# Designing a minibinder against HPr

A histidine in a surface loop is the landmark of this site. It is where the target, the phosphocarrier protein HPr, here from Actinomycetota, carries its phosphoryl group. Beside it, two target helices present a nonpolar patch bordered by positively charged side chains.

The target sequence: MPERDVMLDNEVGLHARPAAVFSKAAARFESAVTVVKSDEEANAKSVLSVLKLDIRKGDSVTIRAEGSDEQEALSELVKVVEDL

The starting design, a helical minibinder of 93 residues: SRAEVRENIALVRRFGGDLIAEAAADGEEIPDQVESFKDIIRDGAKNNAKVSAEIEALIAEHDEDFKNEKDPAKQLRMFKRLRRRALRILRMQ

Modelled complex:
């Protein structure tokens, strides 16, 4: 199951608009995409679930993808986080 | 649970409020993330079939009214109404 660790360097992390941008990007893929912070997991395609993780500047999270397009999903979503 | 429902409602309220505040700063233009607001209220209602049906009816009414509205100030008022009505429906859970 492919996964990548990323650190959020943007001022707001994954809140408000960044959360919406990330979740919309995730929704384009067939794969199940999970964001993991410490021991908490969220469905990346759910903005509400991502907001509940309270991801802030300087936090490290794991992006995990599983499905037919898992490698493409992982690669694209890591890029989305890095470009925030 | 009731605590989980209350937490979801608080997050929906804050997300919608942030979009309104951003629009106010940008001359009343609604951010592109209005579609994400529709997704978040659907998600907040997903475990209650009656409330989910009410949320879908609300979105459909909003979309029908919004599709031909080009005035940013009216669009913002329509979004504020959507947020207010959605929160009322979600609190019925």
């Amino acid at each position: 199951m492919p996964e990548r660790d990323v650190m959020l360097d943007n001022e707001v992390g994954l809140h408000a608009r960044p959360a919406a941008v990330f979740s919309k990007a995730a929704a384009r893929f067939e794969s199940a995409v999970t964001v993991v912070k410490s021991d908490e997991e969220a469905n990346a395609k759910s903005v509400l679930s991502v907001l509940k993780l309270d991801i802030r500047k300087g936090d490290s999270v794991t992006i995990r993808a599983e499905g037919s397009d898992e490698q493409e999903a992982l690669s694209e979503l890591v890029k989305v986080v890095e470009d925030l | 649970s009731r605590a989980e429902v209350r937490e979801n409602i608080a997050l929906v309220r804050r997300f919608g409020g942030d979009l309104i505040a951003e629009a106010a700063a940008d001359g009343e233009e609604i951010p592109d993330q209005v579609e994400s607001f529709k997704d978040i209220i659907r998600d907040g209602a997903k475990n209650n079939a009656k409330v989910s049906a009410e949320i879908e009816a609300l979105i459909a009414e909003h979309d029908e009214d919004f599709k031909n509205e080009k005035d940013p100030a009216k669009q913002l008022r329509m979004f504020k109404r959507l947020r207010r009505r959605a929160l009322r429906i979600l609190r019925m859970q």

All structures and effects on binding described here come from computation, not experiment.

In the starting model, the binder's first helix lies against the target's Ala16, Leu48, Leu51 and Lys52, while its second runs from the target's Arg17 and Ala20 toward Ser46. Each variant is built on the best design so far, the incumbent, and compared with it. Edits always refer to binder positions.

## The second helix and the face beneath it

The first variant carries S36A. The binder's Ser36 sits in the second helix, resting against the target's Ala20. The edit ranks far better, and this variant becomes the incumbent.

Ala36 now lies against the target's Arg17, and contacts shift well beyond the edit. The binder's Val12, Phe15 and Leu19 pick up the target's Leu48, His15 and Ala16, respectively. Its Phe15 and Gln33 leave the target's Ala20, and its Glu4 loses a salt bridge to Lys52 of HPr. Alanine suits a helix and has no hydroxyl to strip of water, so it plausibly lets the two surfaces settle together more comfortably.

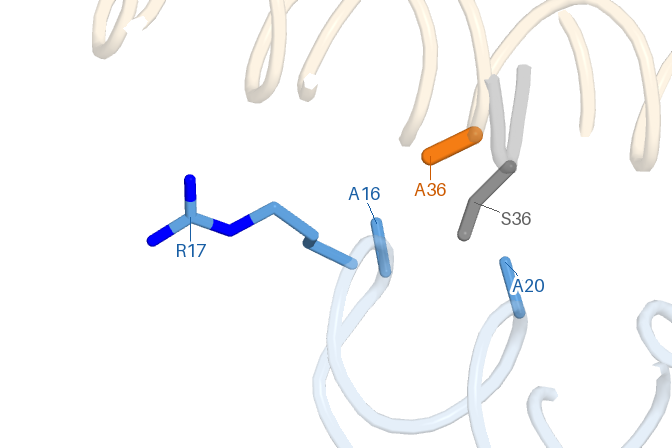
S36A is shown near the target's Ala16, Arg17 and Ala20, with the old binder laid onto the new pose, the old side chain in gray, the new one in orange and target residues in blue. Only one of the repeated predictions is pictured each time, with dashes for its possible hydrogen bonds; a bond that most other predictions lack is treated as absent in the text.

One turn along the helix, I40M replaces an isoleucine that now touches the target's Val47 and Leu51. The substitution is computed to be unfavorable, so Ile40 stays. Methionine keeps both partners and adds the target's Leu48, but the first helix rearranges its contacts: among other shifts, the binder's Phe15 trades His15 and Leu51 of HPr for Ala20. A longer, more flexible side chain may disturb its neighbors' fit even while reaching more of the target.

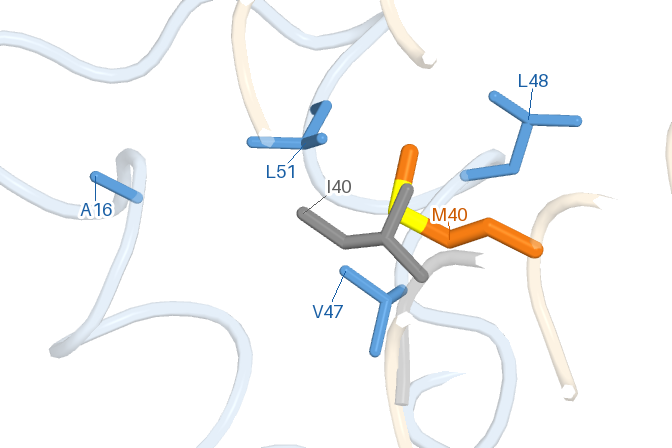
I40M is shown with the target's Ala16, Val47, Leu48 and Leu51.

D32K reverses the charge of a second-helix aspartate that forms a salt bridge with the target's Arg17. The ranking is essentially unchanged, and the edit is not kept. Lys32 lies against that arginine, bringing two positive charges close together. The original bridge therefore seems to be worth little, as is common when water competes for charged groups.

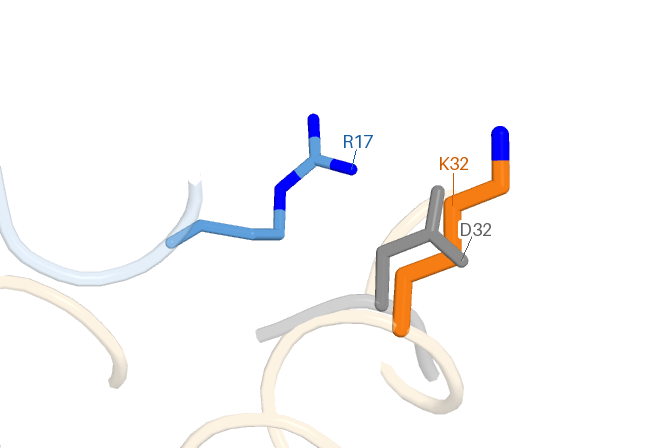
D32K appears beside the target's Arg17.

D39L replaces another aspartate of the second helix, this one paired with the target's Lys24. The variant ranks better and takes over as the incumbent. Leu39 makes contact with both Ala20 and Lys24 on the target. Lysine has a long hydrocarbon stem below its charge, and covering that stem and the nearby alanine is probably worth more than the ion pair.

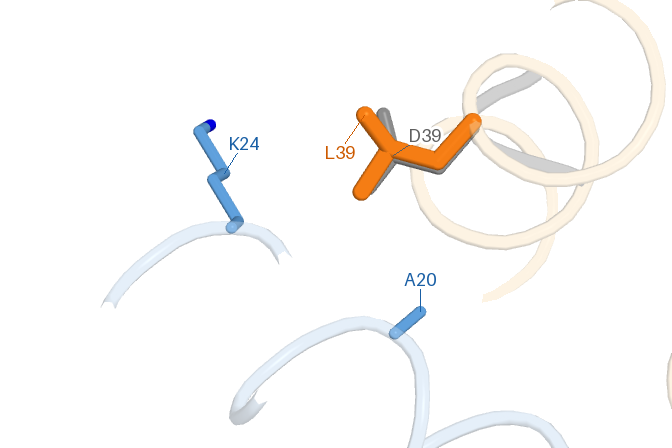
D39L is drawn with the target's Ala20 and Lys24.

## The first helix and the wider scaffold

N8S shortens a first-helix asparagine that leans on the target's Leu48 and hydrogen-bonds to its Lys52. This ranks worse, and Asn8 is retained. Serine only grazes the leucine and makes no bond to the lysine. Although still polar, it appears too short to do either job.

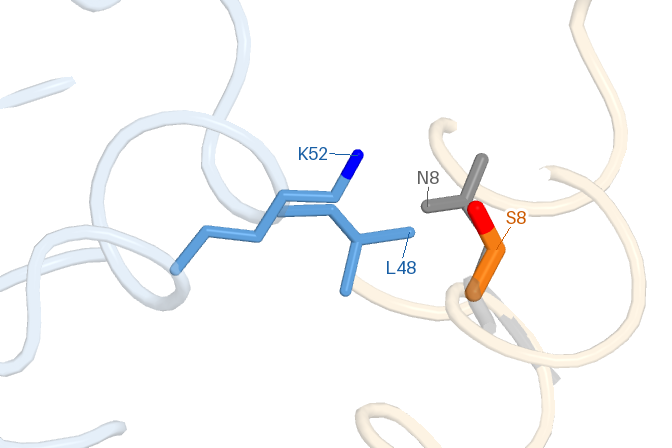
N8S is shown with the target's Leu48 and Lys52.

Farther along the first helix, F15R puts a charged side chain in place of a ring that contacts the target's Ala16 and Leu51. The variant ranks about level with the incumbent, which stands. Arg15 touches the same two residues. Its hydrocarbon stem may substitute for the ring, which suggests that an aromatic group is not required here.

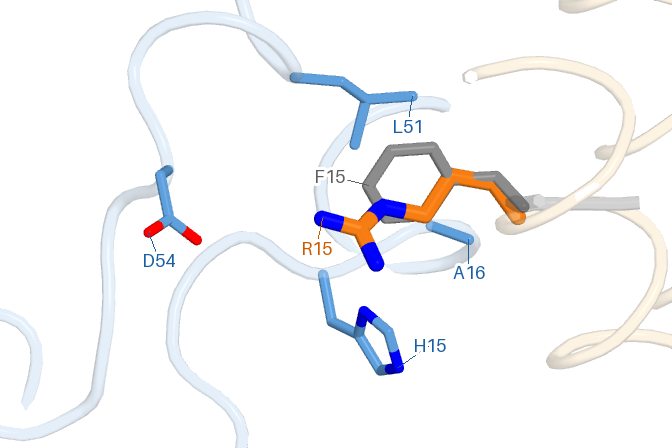
F15R is shown among the target's His15, Ala16, Leu51 and Asp54.

The next variant combines F15Y with I40V. In the incumbent, Phe15 meets the target's Ala16 and Leu51, and Ile40 meets the target's Val47. Together the edits are computed to be unfavorable, and the pair is set aside. Tyr15 keeps the ring's partners, while Val40 touches Val47 and Leu48 of HPr. Valine may fill the space less well than isoleucine, but the contacts show no obvious defect, and the two edits cannot be separated.

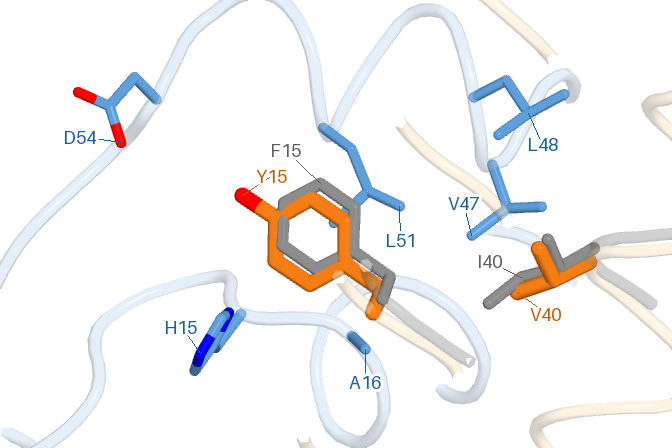
F15Y and I40V are drawn with the target's His15, Ala16, Val47, Leu48, Leu51 and Asp54.

E64K reverses a charge on the binder's third helix, where Glu64 has no lasting contact with HPr. The result is a near tie, so the incumbent remains. Lys64 does not engage the target either, and the position is presumably too remote for its charge to matter much.

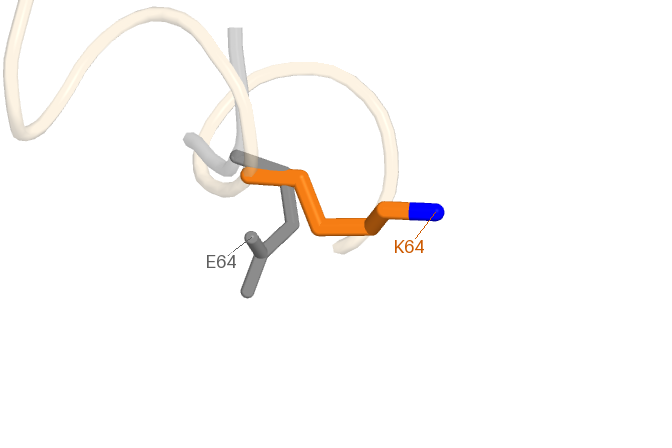
E64K is shown with no target residue close enough to be drawn.

## From the target's Ala20 to its Ser46 loop

F15Y is now paired with A36W. The binder's Phe15 lies on the target's Ala16 and Leu51, and its Ala36 on the target's Arg17. This combination ranks far worse and is dropped.

Tyr15 adds a contact with the target's His15, and Trp36 spreads across the target's Arg17, Ala20, Val21 and Lys24. The binder's Glu4 regains its bridge to Lys52 of HPr, but its Leu19 and Leu39 lose the target's Ala16 and Ala20, respectively. A reasonable reading is that the bulky indole props apart surfaces that alanine allows to meet, although tryptophan is not tested alone.

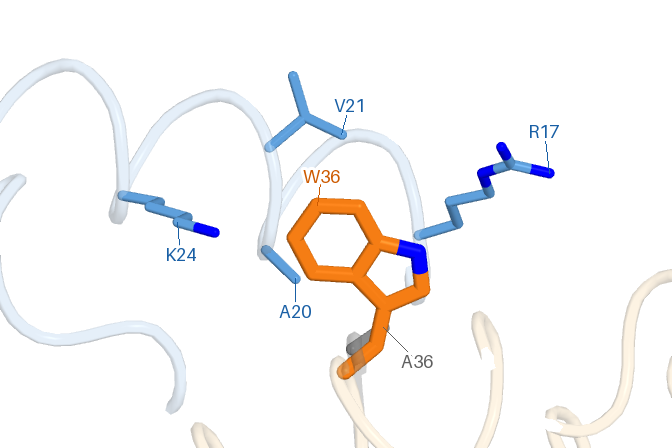
A36W is shown with the target's Arg17, Ala20, Val21 and Lys24.

D43A removes a carboxylate from the second helix. The binder's Asp43 nestles against the target's Ser46, Val47 and Leu48, hydrogen-bonding to the serine and to the backbone of the other two. The edit is computed to be strongly unfavorable, and Asp43 stays.

Ala43 retains only the contact with the target's Leu48, and the binder's Val12 loses its hold on that leucine. Backbone NH groups at the start of a helix, where the target's Val47 and Leu48 sit, lack partners within the helix. Aspartate likely caps them, which a methyl group cannot do.

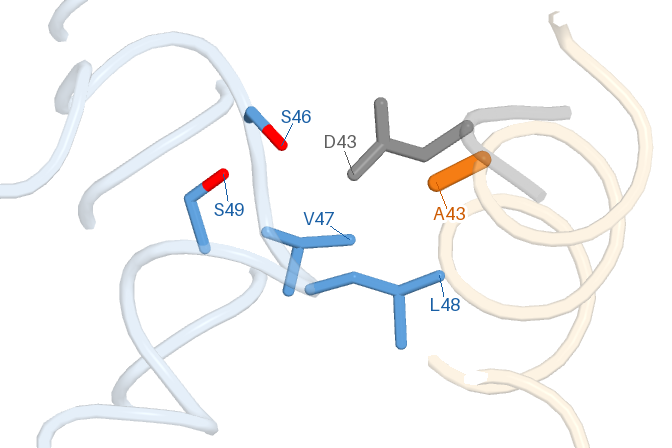
D43A is drawn with the target's Ser46, Val47, Leu48 and Ser49.

A3E and D43E come together. The binder's Ala3, in the first helix, has no regular target partner, while its Asp43 makes the hydrogen bonds just described. The variant ranks worse, leaving the incumbent in place. Glu3 stays clear of HPr. Glu43 still bonds to the target's Ser46 and Val47 backbone, but no longer to the Leu48 backbone. An extra methylene may spoil the capping geometry despite the conserved charge, though a contribution from A3E cannot be excluded.

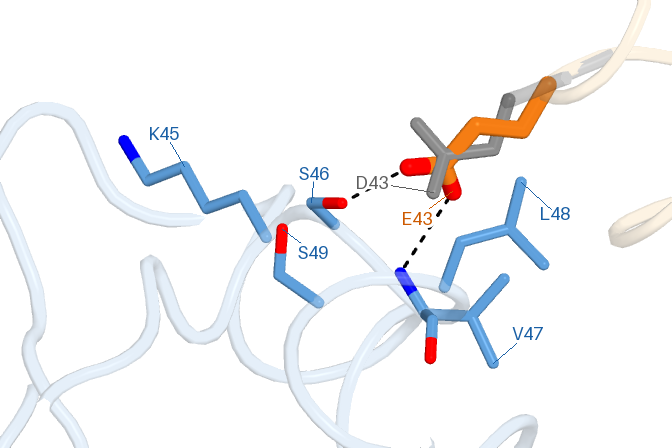
D43E appears with the target's Lys45, Ser46, Val47, Leu48 and Ser49.

## The charged rim

E4D shortens a first-helix glutamate that, in the incumbent, only brushes the target's Lys52. The computed effect is about neutral, and the edit is not carried forward. Asp4 has no persistent contact with HPr, so the fleeting touch it gives up probably contributes little.

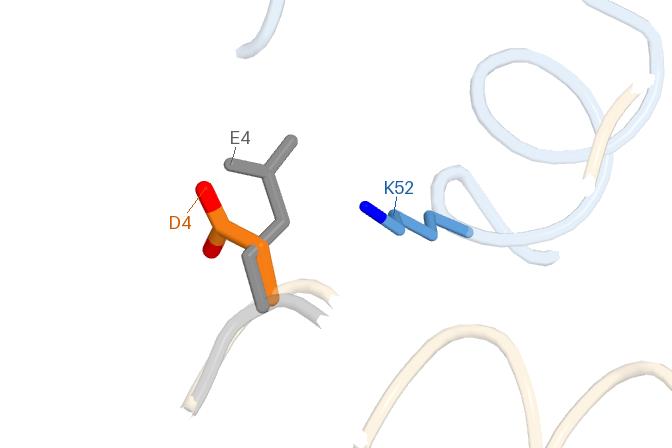
E4D is shown near the target's Lys52.

D32N with L39D alters two second-helix positions: Asp32, which pairs with the target's Arg17, and Leu39, which covers the target's Ala20 and Lys24. The pair ranks worse and is not adopted. Asn32 hardly reaches the arginine, while Asp39 exchanges the leucine's packing for a salt bridge to the lysine. Since D39L alone is favorable and position 32 tolerates even a charge reversal, the return to aspartate at 39 is the likelier cause.

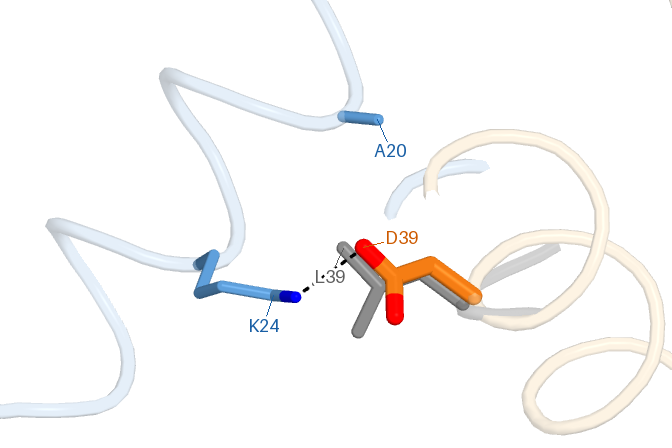
L39D is drawn with the target's Ala20 and Lys24.

Q33D introduces a negative charge where the binder's Gln33, in the second helix, lightly touches the target's Arg17. The variant ranks far worse, so glutamine is kept.

Asp33 does form a salt bridge with the arginine, and the binder's Glu4 and Ile40 gain the target's Lys52 and Leu48. However, the binder's Val12, Leu19 and Leu39 come away from the target's Leu48, Ala16 and Ala20, respectively. The short aspartate may reach its partner only by shifting the binder, at the expense of more valuable nonpolar packing.

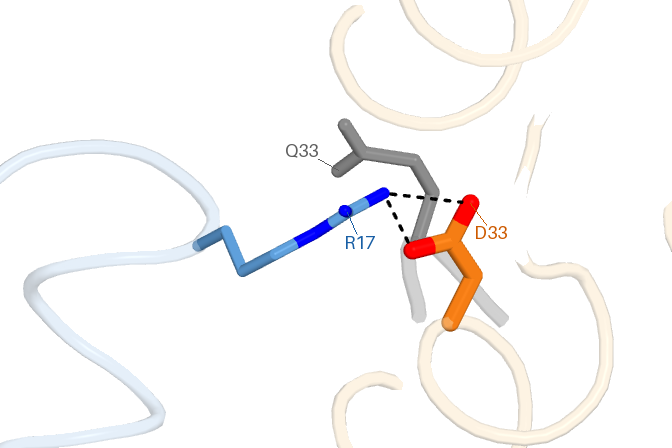
Q33D appears beside the target's Arg17.

## The nonpolar stripe and its borders

L19Q swaps a first-helix leucine, which rests on the target's Ala16 and Arg17, for a polar residue of similar size. It is computed to be highly unfavorable, and Leu19 remains. Gln19 keeps the alanine contact but loses the arginine. Leucine probably suits the methyl group of one and the hydrocarbon stem of the other, whereas an amide gives up water there for little return.

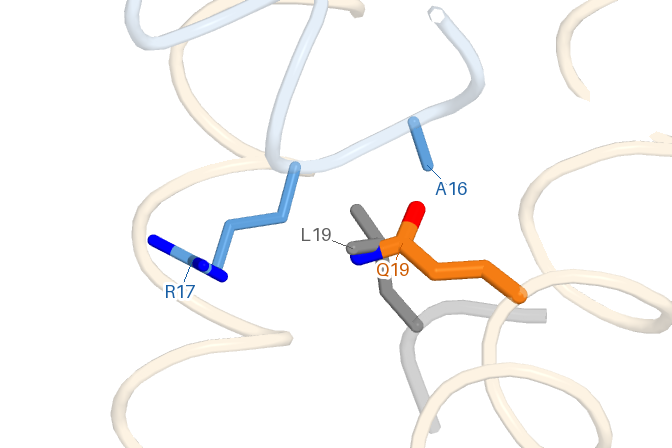
L19Q is shown with the target's Ala16 and Arg17.

In the same helix, V12Y enlarges a valine that touches the target's Leu48. The variant ranks far worse than the incumbent and is discarded. Tyr12 still reaches that leucine, but the binder's Asn8 no longer does, and the target's Lys52 loses its contact with the binder's Glu7 while pairing with Glu4. The ring seems too large for the space and likely displaces its neighbors.

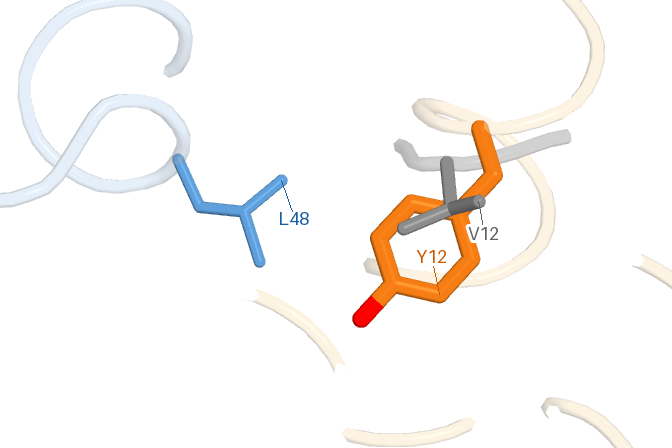
V12Y is drawn next to the target's Leu48.

Next door, L11Q replaces a leucine that spans the target's Leu48 and Lys52. This edit is computed to be unfavorable, so Leu11 stays. Gln11 touches only the lysine. Losing part of the nonpolar cover over the target's Leu48 is the probable cost.

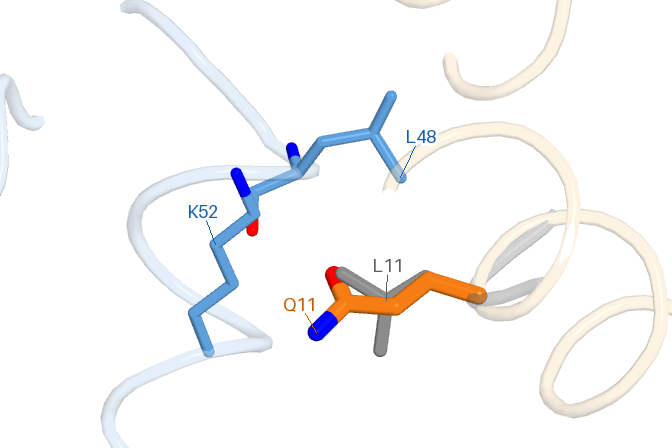
L11Q is shown with the target's Leu48 and Lys52.

Another variant joins F15Y to L39V. The binder's Phe15 contacts the target's Ala16 and Leu51, and its Leu39 contacts the target's Ala20 and Lys24. The combination ranks better, and both edits pass into the new incumbent.

Tyr15 keeps the same partners. Val39 holds on to the target's Ala20 and exchanges Lys24 for Val47, touching nonpolar residues on both target helices. That may be a snugger fit, but neither edit is tested alone. F15Y also appears in two variants that rank worse, each with a different companion, so the credit belongs to this pair as a whole.

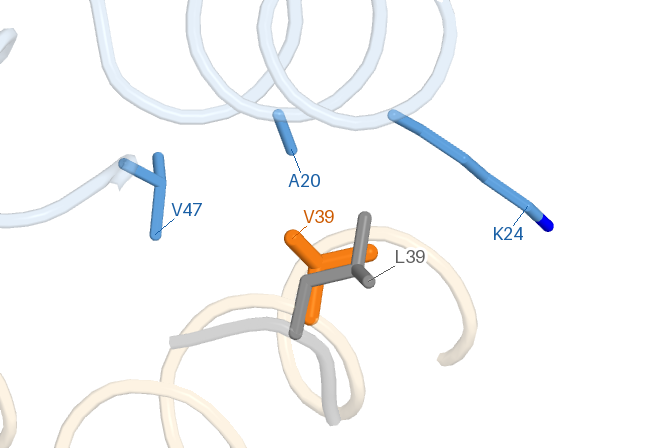
L39V is drawn with the target's Ala20, Lys24 and Val47.

D18N neutralizes a first-helix aspartate that has no stable contact with HPr. The ranking hardly moves, and the incumbent is unchanged. Asn18 finds no regular partner either, consistent with a position just outside the interface.

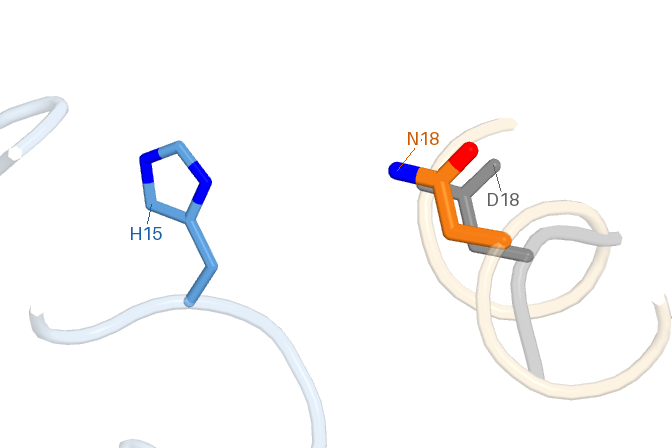
D18N is shown near the target's His15.

## The interface as a whole

The best design overall is the variant that adds F15Y and L39V. It differs from the start by F15Y, S36A and D39V, ranks far better than the start, and has a confidently predicted interface.

Its sequence: SRAEVRENIALVRRYGGDLIAEAAADGEEIPDQVEAFKVIIRDGAKNNAKVSAEIEALIAEHDEDFKNEKDPAKQLRMFKRLRRRALRILRMQ

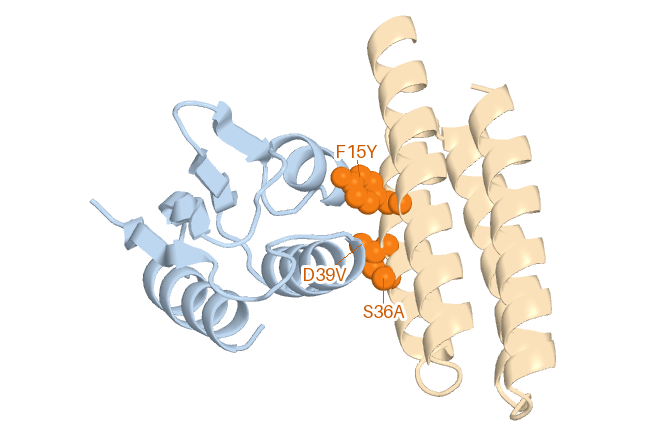
The final complex is shown with the target in pale blue, the binder in pale orange and the side chains that differ from the start as orange spheres.

The predictions favor a binder that covers HPr's nonpolar patch with closely fitting side chains. On the first helix, that means Leu11 and a compact Val12 against the target's Leu48, and Leu19 across the target's Ala16 and Arg17. Binder position 15 is more permissive, with phenylalanine, tyrosine and arginine all reaching the target's Ala16 and Leu51. On the second helix, the preference is for a small alanine at 36, a nonpolar leucine or valine at 39, and isoleucine at 40 against the target's Val47.

Two polar binder residues also support predicted binding, and their length appears to matter. Asp43 bonds to the target's Ser46 and the adjoining backbone, and Asn8 reaches the target's Lys52.

The predictions argue against shortening either of those two, against glutamine in place of the leucines at 11 and 19, and against large rings at 12 and probably 36. They also give little reward for salt bridges to the target's Arg17 and Lys24, and favor nonpolar packing wherever such a bridge would displace it.